Q: What are the two sequences?

A: The target is a fibrinogen C-terminal domain-containing protein from Eumetazoa, possibly a single domain of it: MNKHGGGWTVFQRRMNGKTTFYRDWNSYKRGFGNQSQEFWLGNDHLHQLTSQGKYKMRIDMEDFEKNRKYALYKKFSVGSESSSYVLSVSGYSGDAGDSLTHQNGQKFSTKDKDNDKWDKACAVVFKGAWWHNKCHYSNLNGLYLGGKHDSFANGVNWYHWKGYHYSLKETVMMIRKV

The starting design is a 63-residue minibinder: QNYEAVIMAPEGDPPFVIFLVPKNNARVSLEDILEVVRRHPGVREIHVINDDIRELAAIRVRR

Predicted starting complex, target first:
């Protein structure tokens, strides 16, 4: 919470692959995992926080060779459950490249609730709950595949940094009131 | 057509990455790839994947 100026609330962490992120709508709604380890805060909590004021978002990422990169978004919010937790994101800066702005305006999808722009379920095909359109440039809730992988786009991927065939070691998604 | 094309871009933006899913294990030919490139002038990469999400081919489009 004190890294990068303090006051940051973490809402997602990947670090070791010990927690499954291939979970249903209710799990993503309520949150799951352990906040000291791998977890998702919960889309209801994320909506509650980001609807009360203006928030920015930071995503820290690390590969298996100790290289670190980040993405920062000047504006971030998610809508209510009735909007399917629609993503609002803009104002990219950082050194990881922008693998999220293309998801702006998209609804959240899970393995059991398909809200994407494809007649097939992106969240099922790519094993990751996300704001899929058809489908994604990032998949940070994807399978923890531990680095290089032969499968396409179903790992913990950030396309503009490591492509669709590299699953990151660590991710931290966090928000702060502007 | 022997494949489904999936465009990884927000609606209205030029596509940068497309993946193709062959129907009924059909082959995706060079002519199919060239047609995808013609129909999607902003495409940078085309990935052909099978039903198990294994990559059969990856094509980088140069301008």
């Amino acid at each position: 919470m004190n890294k990068h100026g303090g006051g940051w609330t973490v809402f997602q962490r990947r670090m070791n692959g010990k927690t499954t992120f291939y979970r249903d709508w209710n799990s993503y709604k309520r949150g799951f995992g352990n906040q000291s380890q791998e977890f998702w805060l919960g889309n209801d909590h994320l909506h509650q926080l980001t609807s009360q004021g203006k928030y920015k978002m930071r995503i820290d990422m690390e590969d298996f060779e100790k290289n670190r990169k980040y993405a920062l978004y000047k504006k971030f919010s998610v809508g209510s459950e009735s909007s399917s937790y629609v993503l609002s994101v803009s104002g990219y800066s950082g050194d990881a490249g922008d693998s999220l702005t293309h998801q702006n305006g998209q609804k959240f999808s899970t393995k059991d609730k398909d809200n994407d722009k494809w007649d097939k379920a992106c969240a099922v095909v790519f094993k990751g709950a996300w704001w899929h359109n058809k489908c994604h440039y990032s998949n940070l809730n994807g399978l923890y595949l531990g680095g290089k992988h032969d499968s396409f786009a179903n790992g913990v991927n950030w396309y503009h940094w490591k492509g669709y065939h590299y699953s990151l070691k660590e991710t931290v998604m966090m928000i702060r009131k502007v | 057509q022997n494949y489904e094309a999936v465009i990884m871009a927000p609606e209205g933006d030029p596509p940068f990455v497309i993946f193709l899913v062959p129907k009924n294990n059909a082959r995706v030919s060079l002519e199919d790839i060239l047609e995808v490139v013609r129909r999607h002038p902003g495409v940078r990469e085309i990935h052909v994947i099978n039903d198990d999400i294994r990559e059969l081919a990856a094509i980088r489009v140069r301008r």

All structures and outcomes here are computed, and none is measured.

Q: Where does the binder sit?

A: Its strands and loops lie against a largely aromatic target surface, including W118, F126, Y137, F152, Y159 and Y164, with K134 alongside.

Q: What does M8P do? The binder's loop residue M8 rests on the target's F126, Y137, F152 and Y164, and its backbone hydrogen-bonds to K134 and Y137.

A: It ranks worse, with no reliable placement on the target. Proline lacks a backbone NH and restricts the loop, which may disrupt that bonding.

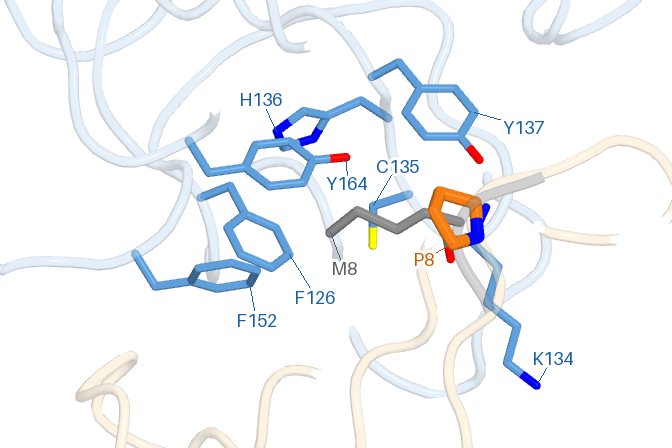
M8P near the target's F126, K134, Y137, F152 and Y164, with the old side chain gray, the new one orange and target residues blue. Each close-up shows one of several predicted models, with close polar atoms joined by dashes; some don't hold up in repeat predictions, and the text doesn't count them.

Q: And E45Q? E45, on the binder's third strand, lies against the target's Y159 and hydrogen-bonds to it.

A: Predicted binding is weaker, and the pose becomes uncertain. Glutamine is similar in size, so the charged carboxylate may be the better partner for the tyrosine hydroxyl.

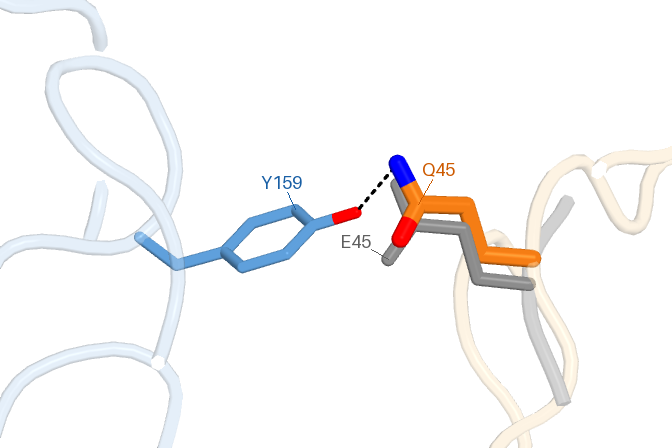
E45Q beside the target's Y159.

Q: What about V6W/F19D? V6, on the first strand, touches the target's W118 and K134; F19, on the second, touches W118, F126 and F152.

A: The pair is predicted to be harmful, and no convincing pose emerges. Burying aspartate among aromatic rings is probably costly, though tryptophan could also crowd position 6.

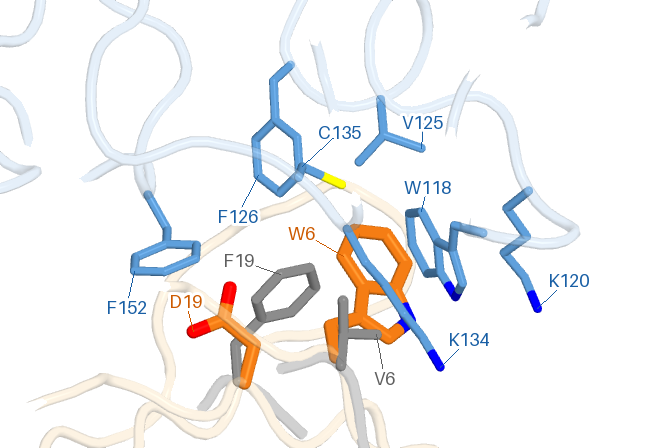
V6W/F19D overlaid on the earlier pose, near the target's W118, F126, K134 and F152.

Q: How does I7N/I53G fare? In the binder's loops, I7 grazes the target's K134 and C135, while I53 contacts V125 and F126, and F152 through both packing and a backbone hydrogen bond.

A: It ranks better and becomes the baseline. N7 only brushes K134, and G53 only V125. The binder shifts, with M8 gaining a backbone bond to Y164 and A9 exchanging its bond to N133 for one to Y137. Glycine may allow this resettling, but neither swap is tested alone.

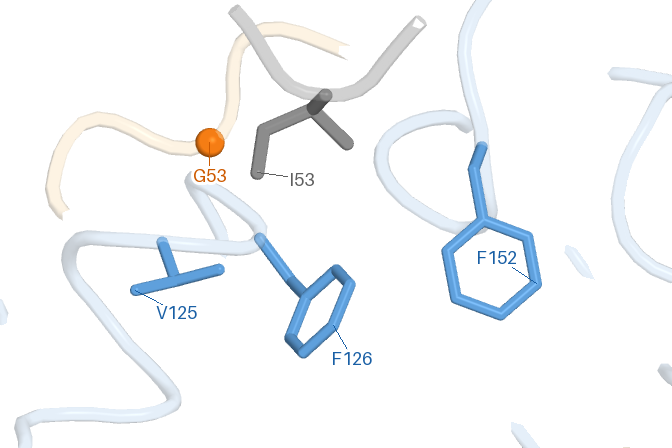
I53G near the target's V125, F126 and F152.

Q: What happens with F19W, at the ring that meets the target's W118, F126 and F152?

A: This variant is expected to be a stronger binder and is carried forward. The pose moves again: W19 leaves W118, nestles against F126, C135, F152, A153 and Y164, and hydrogen-bonds to Y164. The binder's N7 gains bonds to Y164 and the K134 backbone. The larger indole probably fills the hollow better while adding a hydrogen-bond donor.

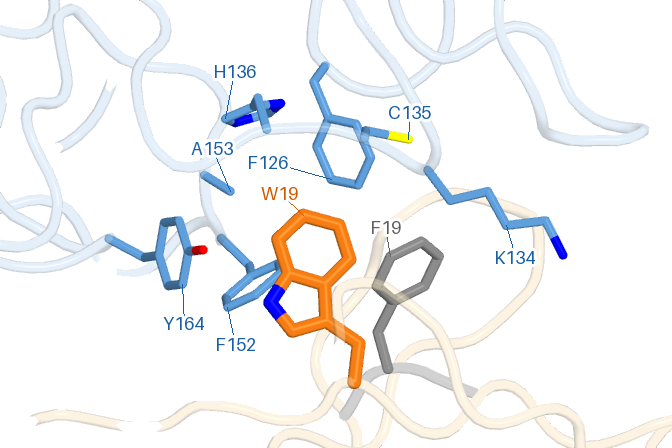
F19W among the target's F126, C135, F152, A153 and Y164.

Q: And E4N/E45K/E55Y? The binder's E4 forms a salt bridge with the target's K134, E45 bonds to Y159, and E55 touches F152 and bonds to H165.

A: It ranks far worse and has no dependable pose. Losing these acidic partners together is a plausible cause, but the blame cannot be divided.

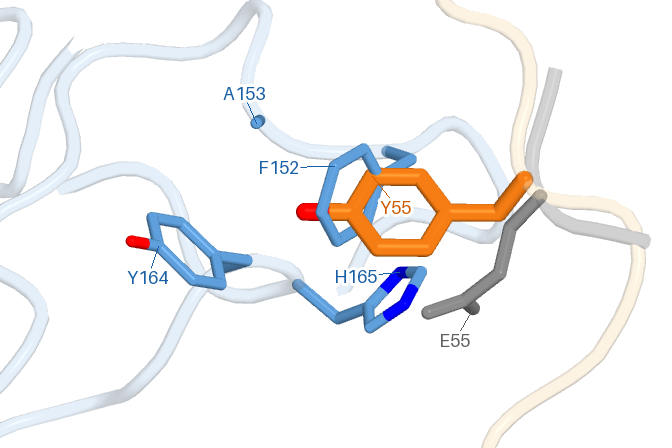
E55Y overlaid on the earlier pose, near the target's F152 and H165.

Q: What about N7S/V17L? N7 bonds to the target's K134 and Y164, and V17 sits against Y137 and Y159.

A: Predicted binding is much weaker. L17 keeps those tyrosines and reaches Y164, but S7 makes no lasting contact. Serine may be too short to replace asparagine, although leucine could share responsibility.

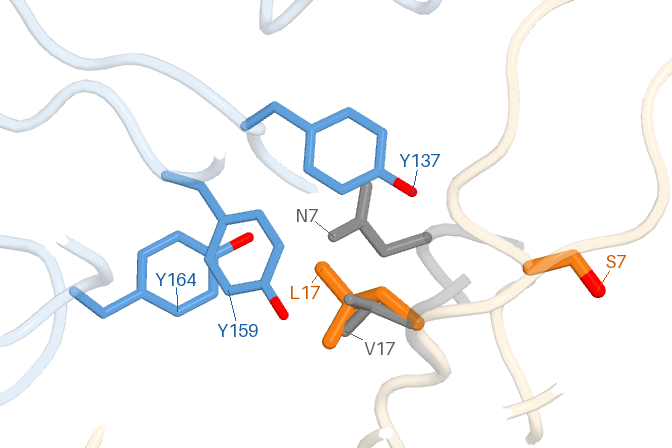
N7S/V17L with the old binder overlaid on the new pose, near the target's Y137, Y159 and Y164.

Q: How about A9V/E55D? The binder's A9 touches the target's H102 and Y137, while E55 meets F152 and H165.

A: These swaps are predicted to be very harmful, leaving the placement uncertain. Valine may crowd its loop, or the shorter aspartate may miss H165.

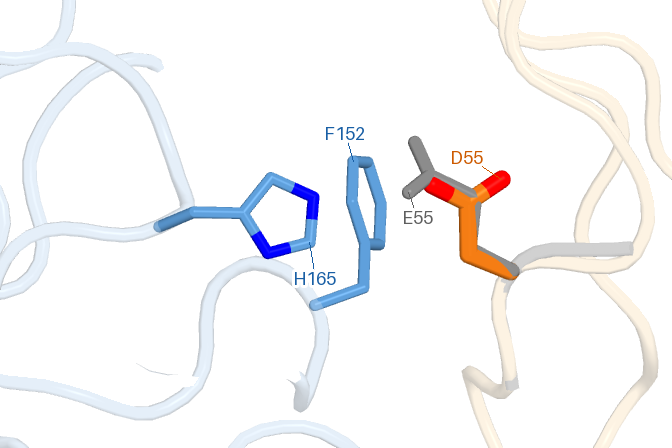
E55D near the target's F152 and H165.

Q: What does A5L/V6L do on the first strand? A5 has no consistent contact, and V6 touches the target's K134.

A: It ranks better and takes over as the baseline. L5 skims K134, L6 reaches W118 as well as K134, and the binder's E4 regains a hydrogen bond to W118. Leucine's extra reach at 6 is a likely reason, though L5 may contribute.

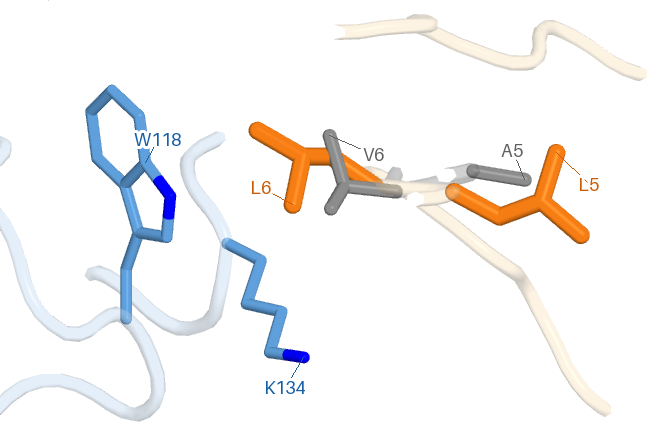
A5L/V6L beside the target's W118 and K134.

Q: And E45I/G53R? E45 bonds to the target's Y159, and G53 lightly touches V125, F126 and F152.

A: The variant is expected to be a much weaker binder. I45 loses the bond and hardly meets Y159. R53 gains bonds to the V125 and F152 backbones, but brings positive charge near the target's K127. The lost bond and the repulsion may outweigh those gains.

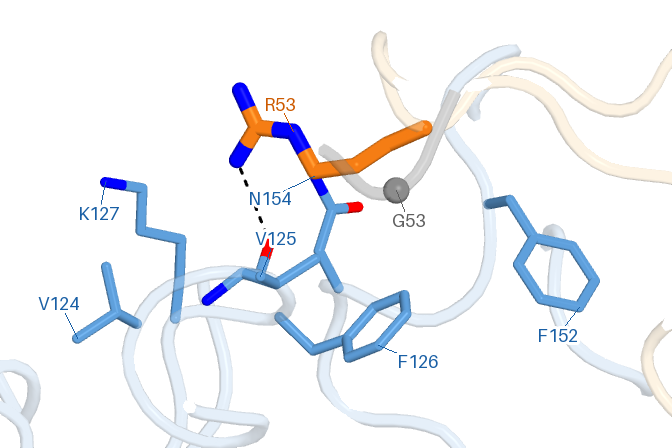
G53R near the target's V125, F126, K127 and F152.

Q: What about L6Q/N7L? L6 lies against the target's W118 and K134, and N7 bonds to K134 and Y164.

A: It ranks worse. Q6 retains both neighbors, whereas L7 loses its bonds and merely brushes H102. That suggests a polar role for position 7, without clearing Q6.

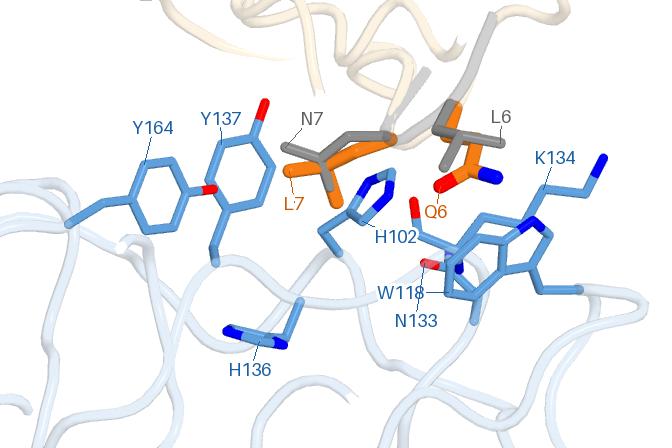
L6Q/N7L near the target's H102, W118, K134 and Y164.

Q: How does E4D/G53S fare? E4 bonds to the target's W118 and pairs with K134, while G53 skirts V125, F126 and F152.

A: Predicted binding is far weaker, with no trustworthy pose. Aspartate may fall short of those partners, or serine may restrict a loop shape that glycine allows.

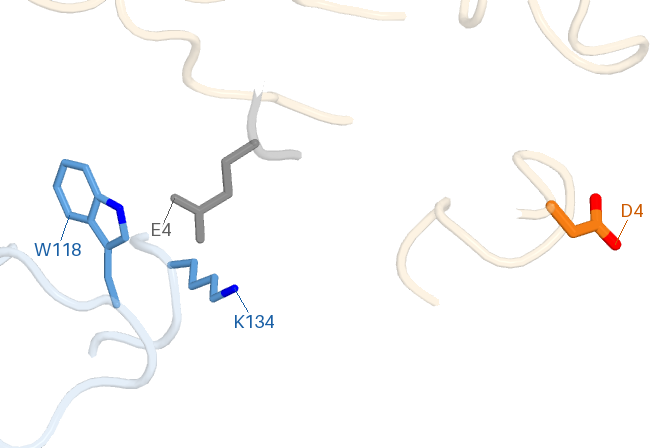
E4D overlaid on the earlier pose, beside the target's W118 and K134.

Q: And V17P/E55P/A58R? V17 touches the target's Y137 and Y159, with a backbone bond to Y137. E55 meets F152 and bonds to H165, and A58 has no regular contact.

A: The set is predicted to be harmless, ranking about the same, so the baseline stays. P17 loses the backbone bond but adds Y164, P55 touches F152 and H165 without bonding, and R58 stays clear. The binder's N7 trades its Y164 bond for H102 and the C135 and H136 backbones. Gains and losses may cancel.

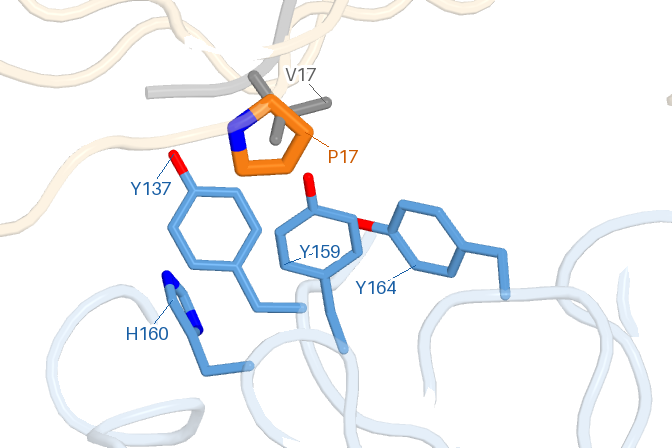
V17P among the target's Y137, Y159 and Y164.

Q: What about L6I/I49V? L6 touches the target's W118 and K134, and I49, on the third strand, touches F152.

A: It ranks worse. I6 keeps K134 but loses W118, while V49 still meets F152. Branching near the backbone may limit reach at 6, though the smaller V49 could also matter.

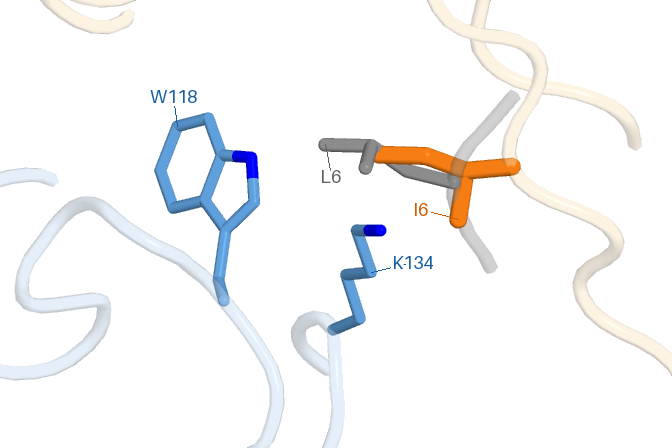
L6I beside the target's W118 and K134.

Q: What happens with M8A/V17P/N50T? M8 now only grazes the target's H102, V17 contacts Y137 and Y159, and N50 has no persistent contact.

A: Predicted binding is stronger, and this becomes the baseline. A8 brushes H102 and Y137, while T50 stays clear. P17 again meets Y137, Y159 and Y164, and N7 rearranges as before. Since those changes also appear in the variant that ties, they alone do not explain the gain; A8, T50 or keeping E55 may matter.

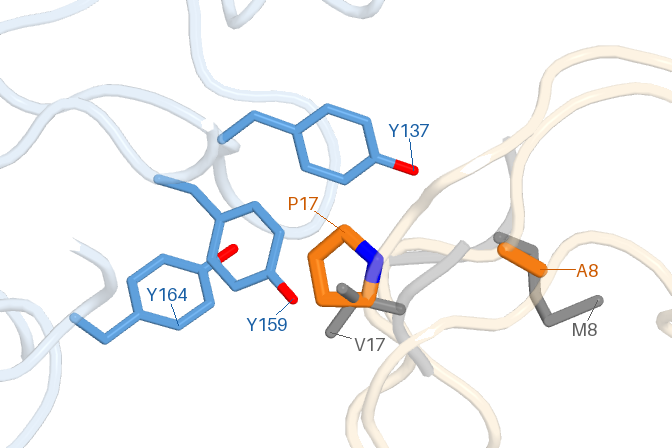
V17P and M8A, with the target's Y137, Y159 and Y164.

Q: Which design is best overall?

A: That last variant, which ranks far better than the start and has a confidently predicted interface. It carries A5L/V6L/I7N/M8A/V17P/F19W/N50T/I53G: QNYELLNAAPEGDPPFPIWLVPKNNARVSLEDILEVVRRHPGVREIHVITDDGRELAAIRVRR

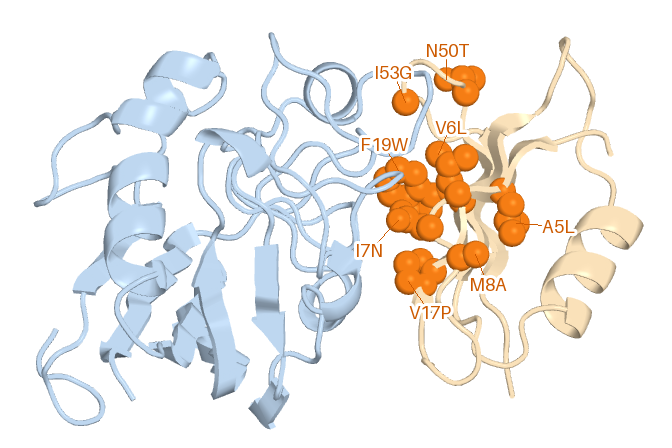
The final complex, with the target pale blue, the binder pale orange and side chains that differ from the start as orange spheres.

Q: What does this target want from a binder?

A: The predictions favor nonpolar packing on its aromatic surface, bordered by hydrogen bonds. The clearest evidence supports tryptophan at binder position 19, among the target's F126, F152 and Y164, and glutamate at 45, facing Y159.

Combined swaps suggest leucine at 6 and glutamate at 4 for W118 and K134, asparagine at 7 for H102 and the nearby backbone, and glycine at 53. Proline at 17 fits against the tyrosines, while I49 and E55 meet F152, with E55 also bonding to H165.

The predictions disfavor proline at 8 in the starting pose and replacing E45. More tentatively, they argue against aspartate at 19, shortening E4 or E55, giving up N7, and placing positive charge near the target's K127.